Substitutions in a minibinder against a RiboL-PSP-HEPN domain protein

Target, a RiboL-PSP-HEPN domain-containing protein from Pseudomonadota: MDDFLERIYLDQAKQECEACFEAIKEFNGALERERSKDPFAHATALVHHAAAVSRIFWPPGGRDKHARQRAHRRGEALRKALSVSTDHPVQARTLRDHFEHFDERLDDWAERSKNRNIVRKLLGPRSAIGGDAIQDEDIIHHYDPETKIYAFRGEKFDVQALASGLEDLYAKIAARLAELDRRRFGGDG

Starting minibinder, 66 residues: REAEVREVLVKGQDYFSKLLKGREFTIEVWFDEASGLWRVFVYFLVGDYVYWAEKLLDRVLYPLRK

Computed backbone of the complex, before any changes:
Amino acid sequence: MDDFLERIYLDQAKQECEACFEAIKEFNGALERERSKDPFAHATALVHHAAAVSRIFWPPGGRDKHARQRAHRRGEALRKALSVSTDHPVQARTLRDHFEHFDERLDDWAERSKNRNIVRKLLGPRSAIGGDAIQDEDIIHHYDPETKIYAFRGEKFDVQALASGLEDLYAKIAARLAELDRRRFGGDG
Amino acid sequence: REAEVREVLVKGQDYFSKLLKGREFTIEVWFDEASGLWRVFVYFLVGDYVYWAEKLLDRVLYPLRK
């Protein structure tokens, strides 16, 4: 991968990380003062931008052979340049897969939900609501401020682990961009 | 419209009083014209903290609820 293309991918990833940090800031701001504000638009924005970062470094499979091989070469080159492993928290593959199968999850809900109780948003402990009448899959967006676990239709994600991973990746991206700038200004040394 | 709001409110209060098992709660309801669904916000206490949930209601679910 040439230095110009690497800069383009890294700059895109950097901007998505910054969007993630803004979403986290807004999410935390919404949780202040008796938790009266709705954080879930910000949680959705966080997941959206984090998935964009994830696809750059850990591209999904299932494409045609040429596109898959090209994407895997790019992801591998970028991960090697930043010394980032294949099990990094920003990979977040589970949450990405959940969004891709929304129609199947809705079909499952329609078959399993006897009472058709759908809770669009829950801010609070899971144990406070529903007993056995409301299943985890009946709750589209859930956040428990005590555990700091976000769930989308039953799929759980640790927001703190994601945030820490984004900070780690962001710092590595910045360091690599600075290295590439030194090579450009220092000539072919 | 007021009669429907009162009916949804009464049914919602009955429903959540059972689910929250004596926890204090406040309920707000309105009809969302865009979706054709009733939206119910429940604010409830766990310990000293106020939490909340937004529930969607279909008219069909209320008549069939057991």

The site centres on target residues 115 to 134, where a short strand, Arg120 to Leu123, lies between loops and leads toward a small helix. The binder's third strand pairs with this strand through backbone hydrogen bonds, and its Trp52 reaches target Pro39 and Phe40. The binder's second strand covers target Leu122, Pro125 and Ala128, while its first helix meets target Asn117, Gly130 and Ile134.

All structures and binding effects here are computed, not measured. Each variant is made from the best design so far, the incumbent, and compared with it. Residues belong to the binder unless marked as the target's.

With glutamate in place of Arg59, in the second helix, the design is expected to be a far stronger binder. The arginine has no steady target contact, whereas the glutamate rests against target Ile118 and Arg120 and forms a salt bridge with the latter. Trading a like charge for an opposite one beside that arginine probably explains the gain. Lys21 and Lys55 also gain hydrogen bonds to the target backbone, while Leu56 loses one. This variant becomes the incumbent.

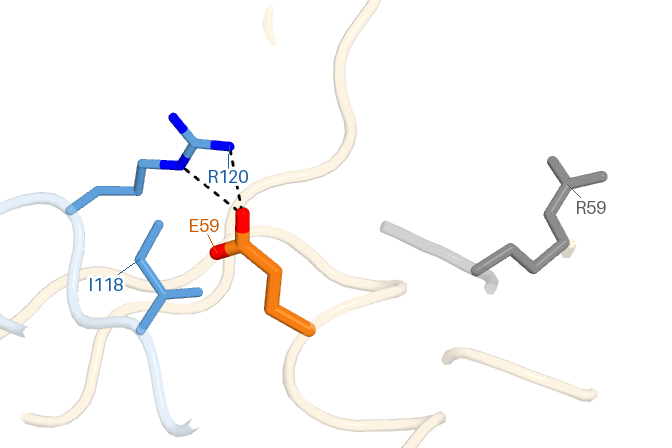
Glutamate (orange) in place of Arg59 (gray), with target Ile118 and Arg120 (blue) and the old binder laid onto the new pose. Only one of the repeated predictions is pictured each time, with dashes for its possible hydrogen bonds; the discussion ignores those that don't recur across predictions.

Tryptophan in place of Glu59 is expected to make a much weaker binder. The variant cannot be placed reliably on the target, so its contacts are unknown. A bulky, neutral indole cannot replace the salt bridge to target Arg120, which is the likely cost.

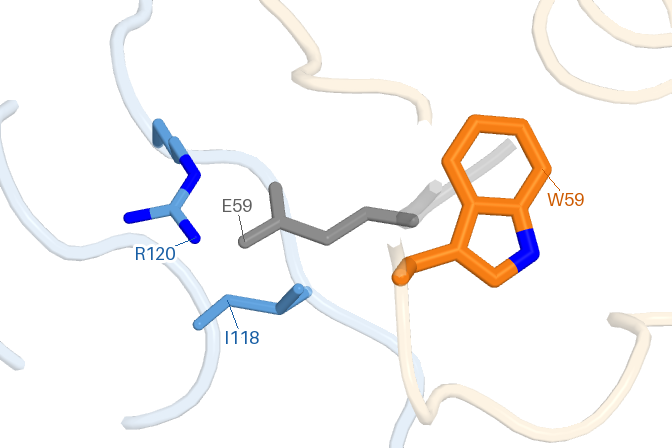
Tryptophan in place of Glu59, with target Ile118 and Arg120.

A variant with threonine in place of Tyr15 and phenylalanine in place of Arg23 is predicted to bind far more weakly. In the incumbent, Tyr15 on the first helix hydrogen bonds to target Asn117, and Arg23 in the following loop lies against target Ala128. Threonine may be too short to keep that bond, but the modelled complex is uncertain and the two substitutions cannot be separated.

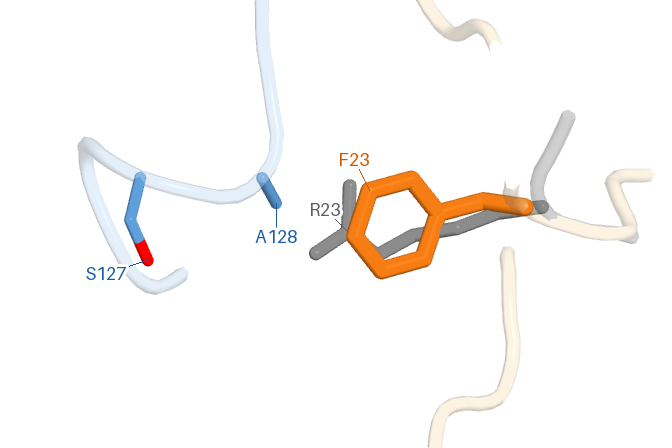
Phenylalanine in place of Arg23, laid onto the earlier design's pose, with target Ser127 and Ala128.

Isoleucine in place of Phe44, on the second strand, is expected to give a far weaker binder. The phenylalanine ring covers target Leu122 and Ala128, and no dependable binding arrangement emerges without it. A smaller, branched side chain probably fills this hydrophobic patch poorly.

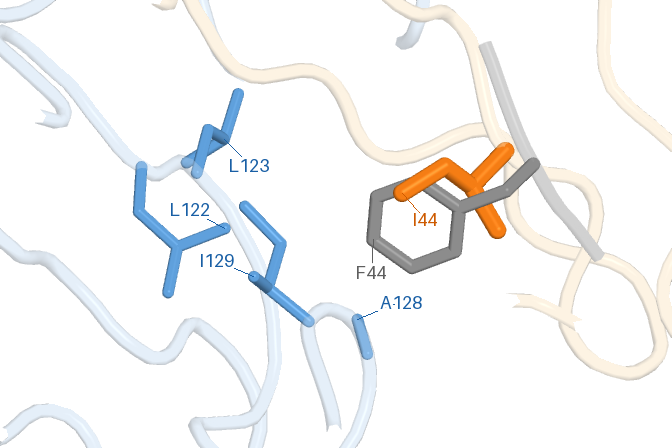
Isoleucine in place of Phe44, with target Leu122, Leu123, Ala128 and Ile129.

Arginine in place of Tyr49, on the third strand, leaves predicted binding about the same. The tyrosine has no lasting contact, while the arginine forms a salt bridge with target Glu146. An ion pair at the edge of a site may gain little over contact with water. The incumbent stays.

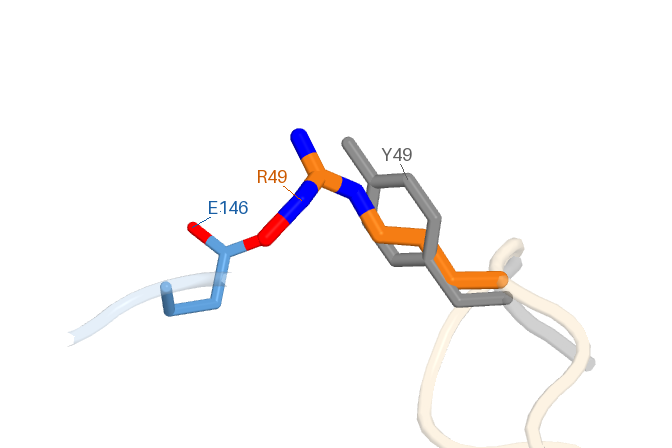
Arginine in place of Tyr49, with target Glu146.

With tyrosine in place of Glu59, a much weaker binder is expected. Its position on the target is too uncertain to yield contacts. Tyrosine can hydrogen bond but has no negative charge, which suggests that a polar group alone does not satisfy target Arg120.

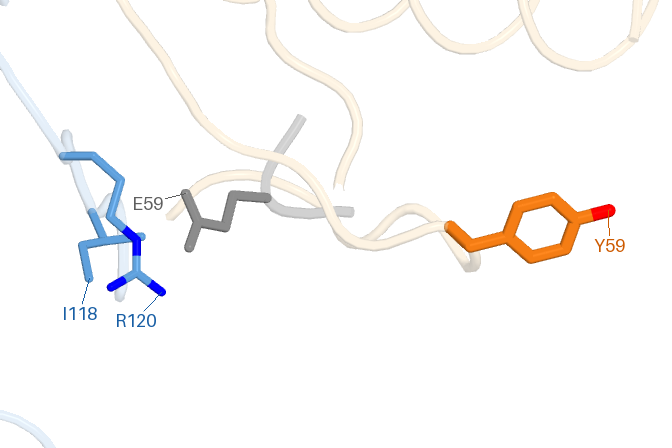
Tyrosine in place of Glu59, laid onto the earlier design's pose, with target Ile118 and Arg120.

Isoleucine in place of Val46, on the second strand, is predicted to weaken binding greatly. Both side chains sit against target Pro125, but Arg23 loses its contact with target Ala128. The extra carbon may crowd a snug spot, though the contacts hardly explain so large a drop.

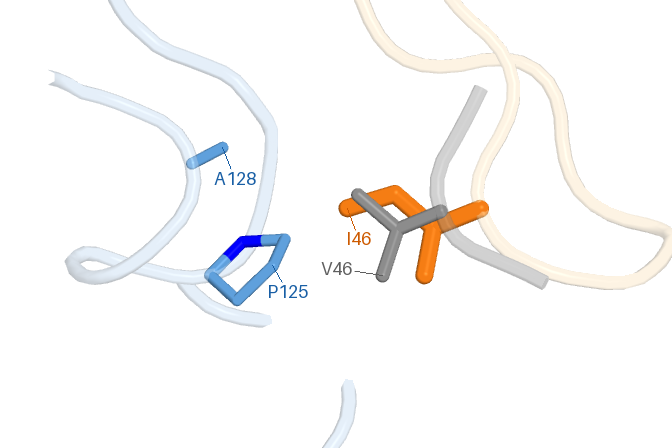
Isoleucine in place of Val46, with target Pro125 and Ala128.

The variant carrying leucine in place of Tyr15 and isoleucine in place of Trp30 is expected to be a far weaker binder. Leucine lacks a hydroxyl, and the hydrogen bond to target Asn117 goes, as does Trp30's glancing contact from the first strand to target Lys37. Among other shifts, Glu54 loses its salt bridge to target Lys121, and Arg39 comes near the like charge of target Arg120. Neither substitution can be blamed alone.

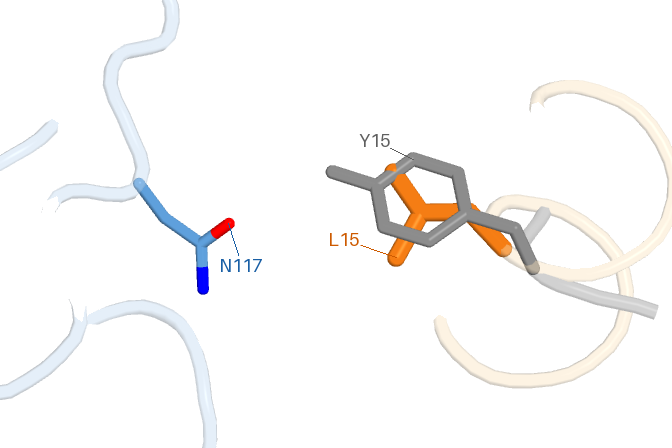
Leucine in place of Tyr15, with target Asn117.

Methionine in place of Glu59 gives what is expected to be a much weaker binder. No trustworthy model of the complex results. Methionine is flexible and close to glutamate in size, so the missing charge beside target Arg120 seems a better explanation than bulk.

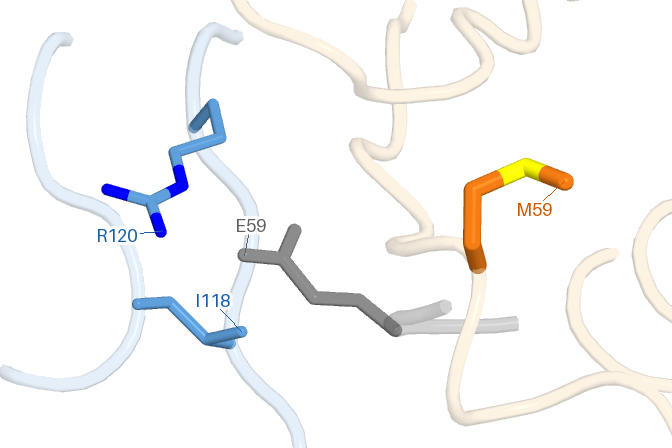
Methionine in place of Glu59, laid onto the earlier design's pose, with target Ile118 and Arg120.

Lysine in place of Tyr49, together with glutamine in place of Pro63, is expected to make a stronger binder. Neither old residue holds a steady contact. Lys49 forms a salt bridge with target Glu146, while Gln63, in the second helix, hydrogen bonds to the backbone of target Asn115 and Arg116 and leans on target Asn117. Removing proline may also steady that helix. Elsewhere, Leu20 meets target Ile129 and Glu28 pairs with target Arg35. The neutral result for arginine at 49 hints that Gln63 matters more, but no variant isolates it. Both substitutions are carried forward.

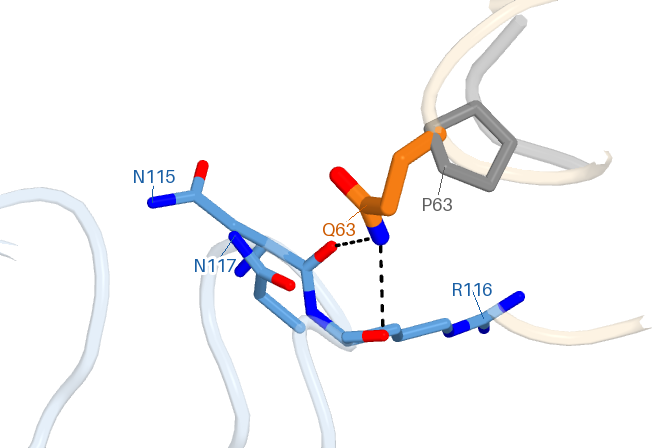
Glutamine in place of Pro63, with target Asn115, Arg116 and Asn117.

With lysine in place of both Tyr15 and Glu59, predicted binding is far weaker. Lys15 gives up the hydrogen bond to target Asn117 and only grazes target Asp132. Lys59 loses touch with target Ile118 and Arg120, although Glu54 picks up a salt bridge to that arginine. Charge repulsion fits the other results at 59, but either substitution could contribute.

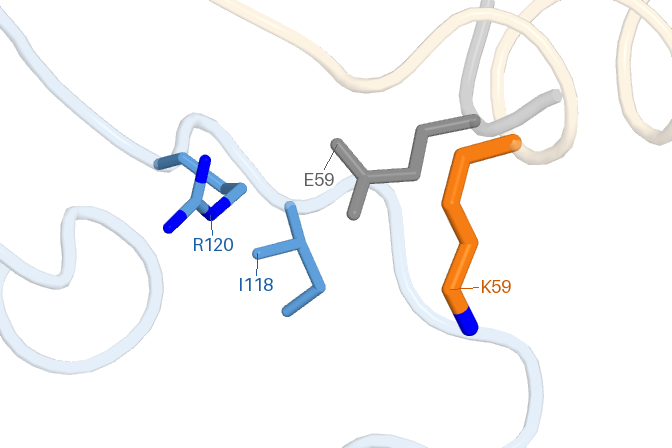
Lysine in place of Glu59, with target Ile118 and Arg120.

A variant with tryptophan in place of Lys55 and alanine in place of Tyr62 is expected to bind about as well as the incumbent. On the third strand, Trp55 keeps the contacts with target Ile118 and Val119 and trades a hydrogen bond to target Asn117 for packing against target Ile129. On the second helix, Ala62 no longer reaches target Arg116, and Gln63 loses its bond to target Asn115. Gains and losses may cancel, and neither substitution is kept.

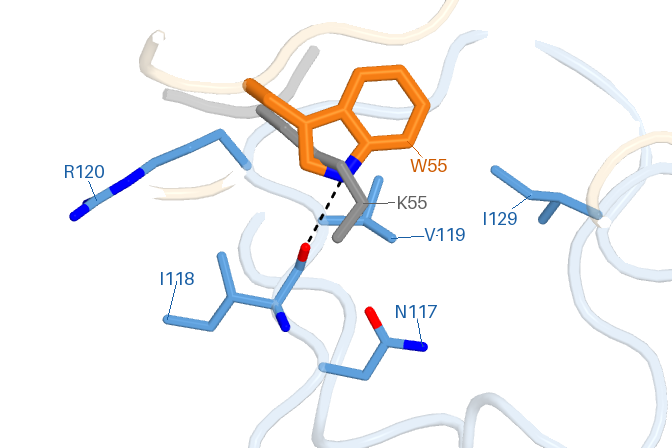
Tryptophan in place of Lys55, with target Asn117, Ile118, Val119, Arg120 and Ile129.

Valine in place of Leu19, in the first helix, is expected to yield a stronger binder. It keeps the backbone hydrogen bond with target Gly130 and the contact with target Ile134, but its packing shifts from that glycine to target Ile129, which Leu20 largely releases. The compact side chain may fit better against the two isoleucines. This variant is the new incumbent.

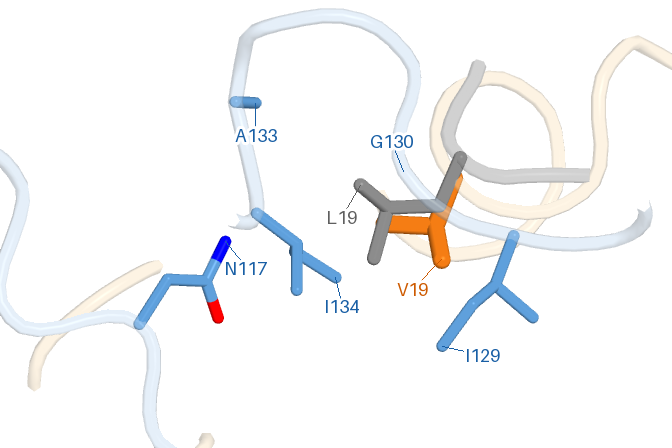
Valine in place of Leu19, with target Asn117, Ile129, Gly130, Ala133 and Ile134.

Phenylalanine in place of Leu20 makes little difference to expected binding. From the first helix, leucine just brushes target Ala128 and Ile129, whereas the ring settles against that isoleucine. The added contact brings no evident benefit, and Leu20 stays.

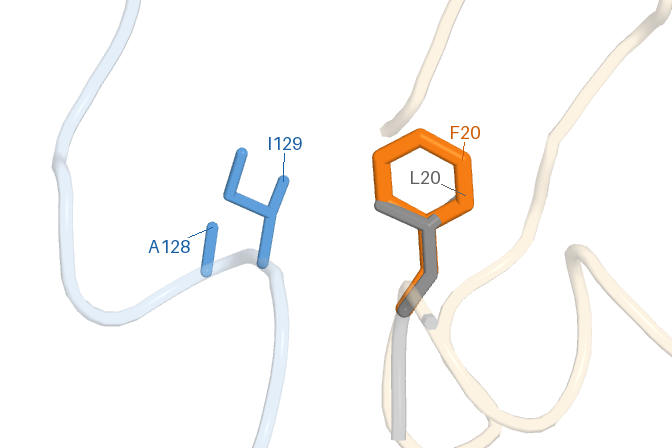
Phenylalanine in place of Leu20, with target Ala128 and Ile129.

With leucine in place of Lys21, in the loop after the first helix, the binder is expected to be about equally strong. A hydrogen bond to the backbone of target Ser127 gives way to faint contacts with target Ser127, Ala128 and Gly131, and Val19 comes off target Ile129. That bond appears dispensable, but the substitution is not kept.

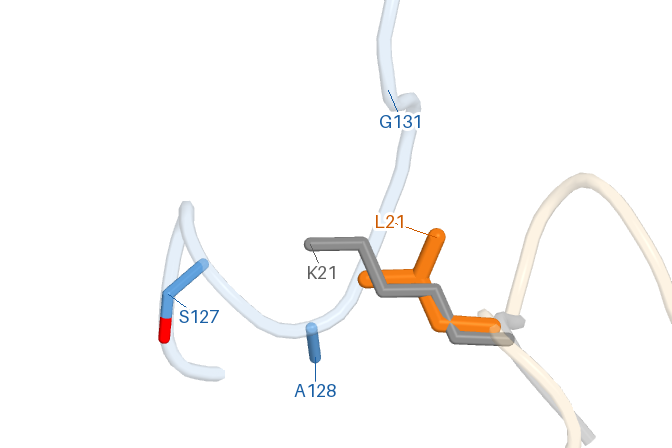
Leucine in place of Lys21, with target Ser127, Ala128 and Gly131.

Histidine in place of Lys49, combined with isoleucine in place of Tyr51, is expected to make a far weaker binder. Histidine, mostly uncharged, loses the salt bridge to target Glu146. Further along the third strand, Ile51 keeps target Gly124 and Pro125 but lacks the tyrosine's contacts with target Leu123 and Pro145 and its hydrogen bond to target Glu146. Lys21, Arg23 and Phe44 also lose contacts. Loss of the ring is a plausible cause, though it is not tested alone.

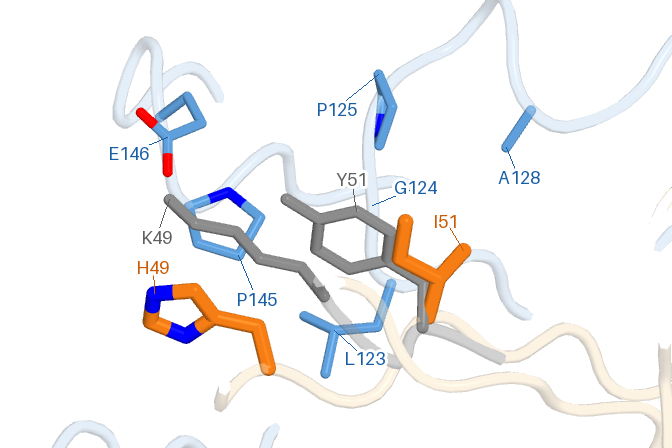
Isoleucine in place of Tyr51 and histidine in place of Lys49, with target Leu123, Gly124, Pro125, Ala128, Pro145 and Glu146.

The best design overall carries Val19, Lys49, Glu59 and Gln63. Its interface is modelled with confidence, and it is expected to be a far stronger binder than the start.

Final sequence: REAEVREVLVKGQDYFSKVLKGREFTIEVWFDEASGLWRVFVYFLVGDKVYWAEKLLDEVLYQLRK

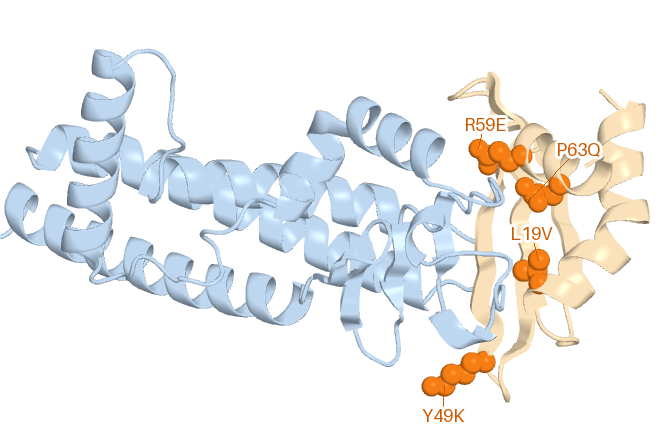
The final complex, with the target pale blue, the binder pale orange and the side chains that differ from the start as orange spheres.

The predictions favor a binder that pairs a strand with target Arg120 to Leu123, with Trp52 and Glu54 making contacts there that no substitution tests directly. The clearest preference is for a negative charge at 59, facing target Arg120. Over the target's nonpolar surface from Leu122 to Ile134, shape appears to count for more than size: phenylalanine is favored at 44 and valine at both 19 and 46. On the less direct evidence of paired substitutions, the predictions also favor tyrosines at 15 and 51, and glutamine at 63 against the target's loop backbone together with lysine at 49 near target Glu146. Positions 20 and 21 tolerate the changes tried. The things to avoid are neutral or positive side chains at 59, isoleucine at 44 or 46, and probably the loss of either Tyr15 or Tyr51.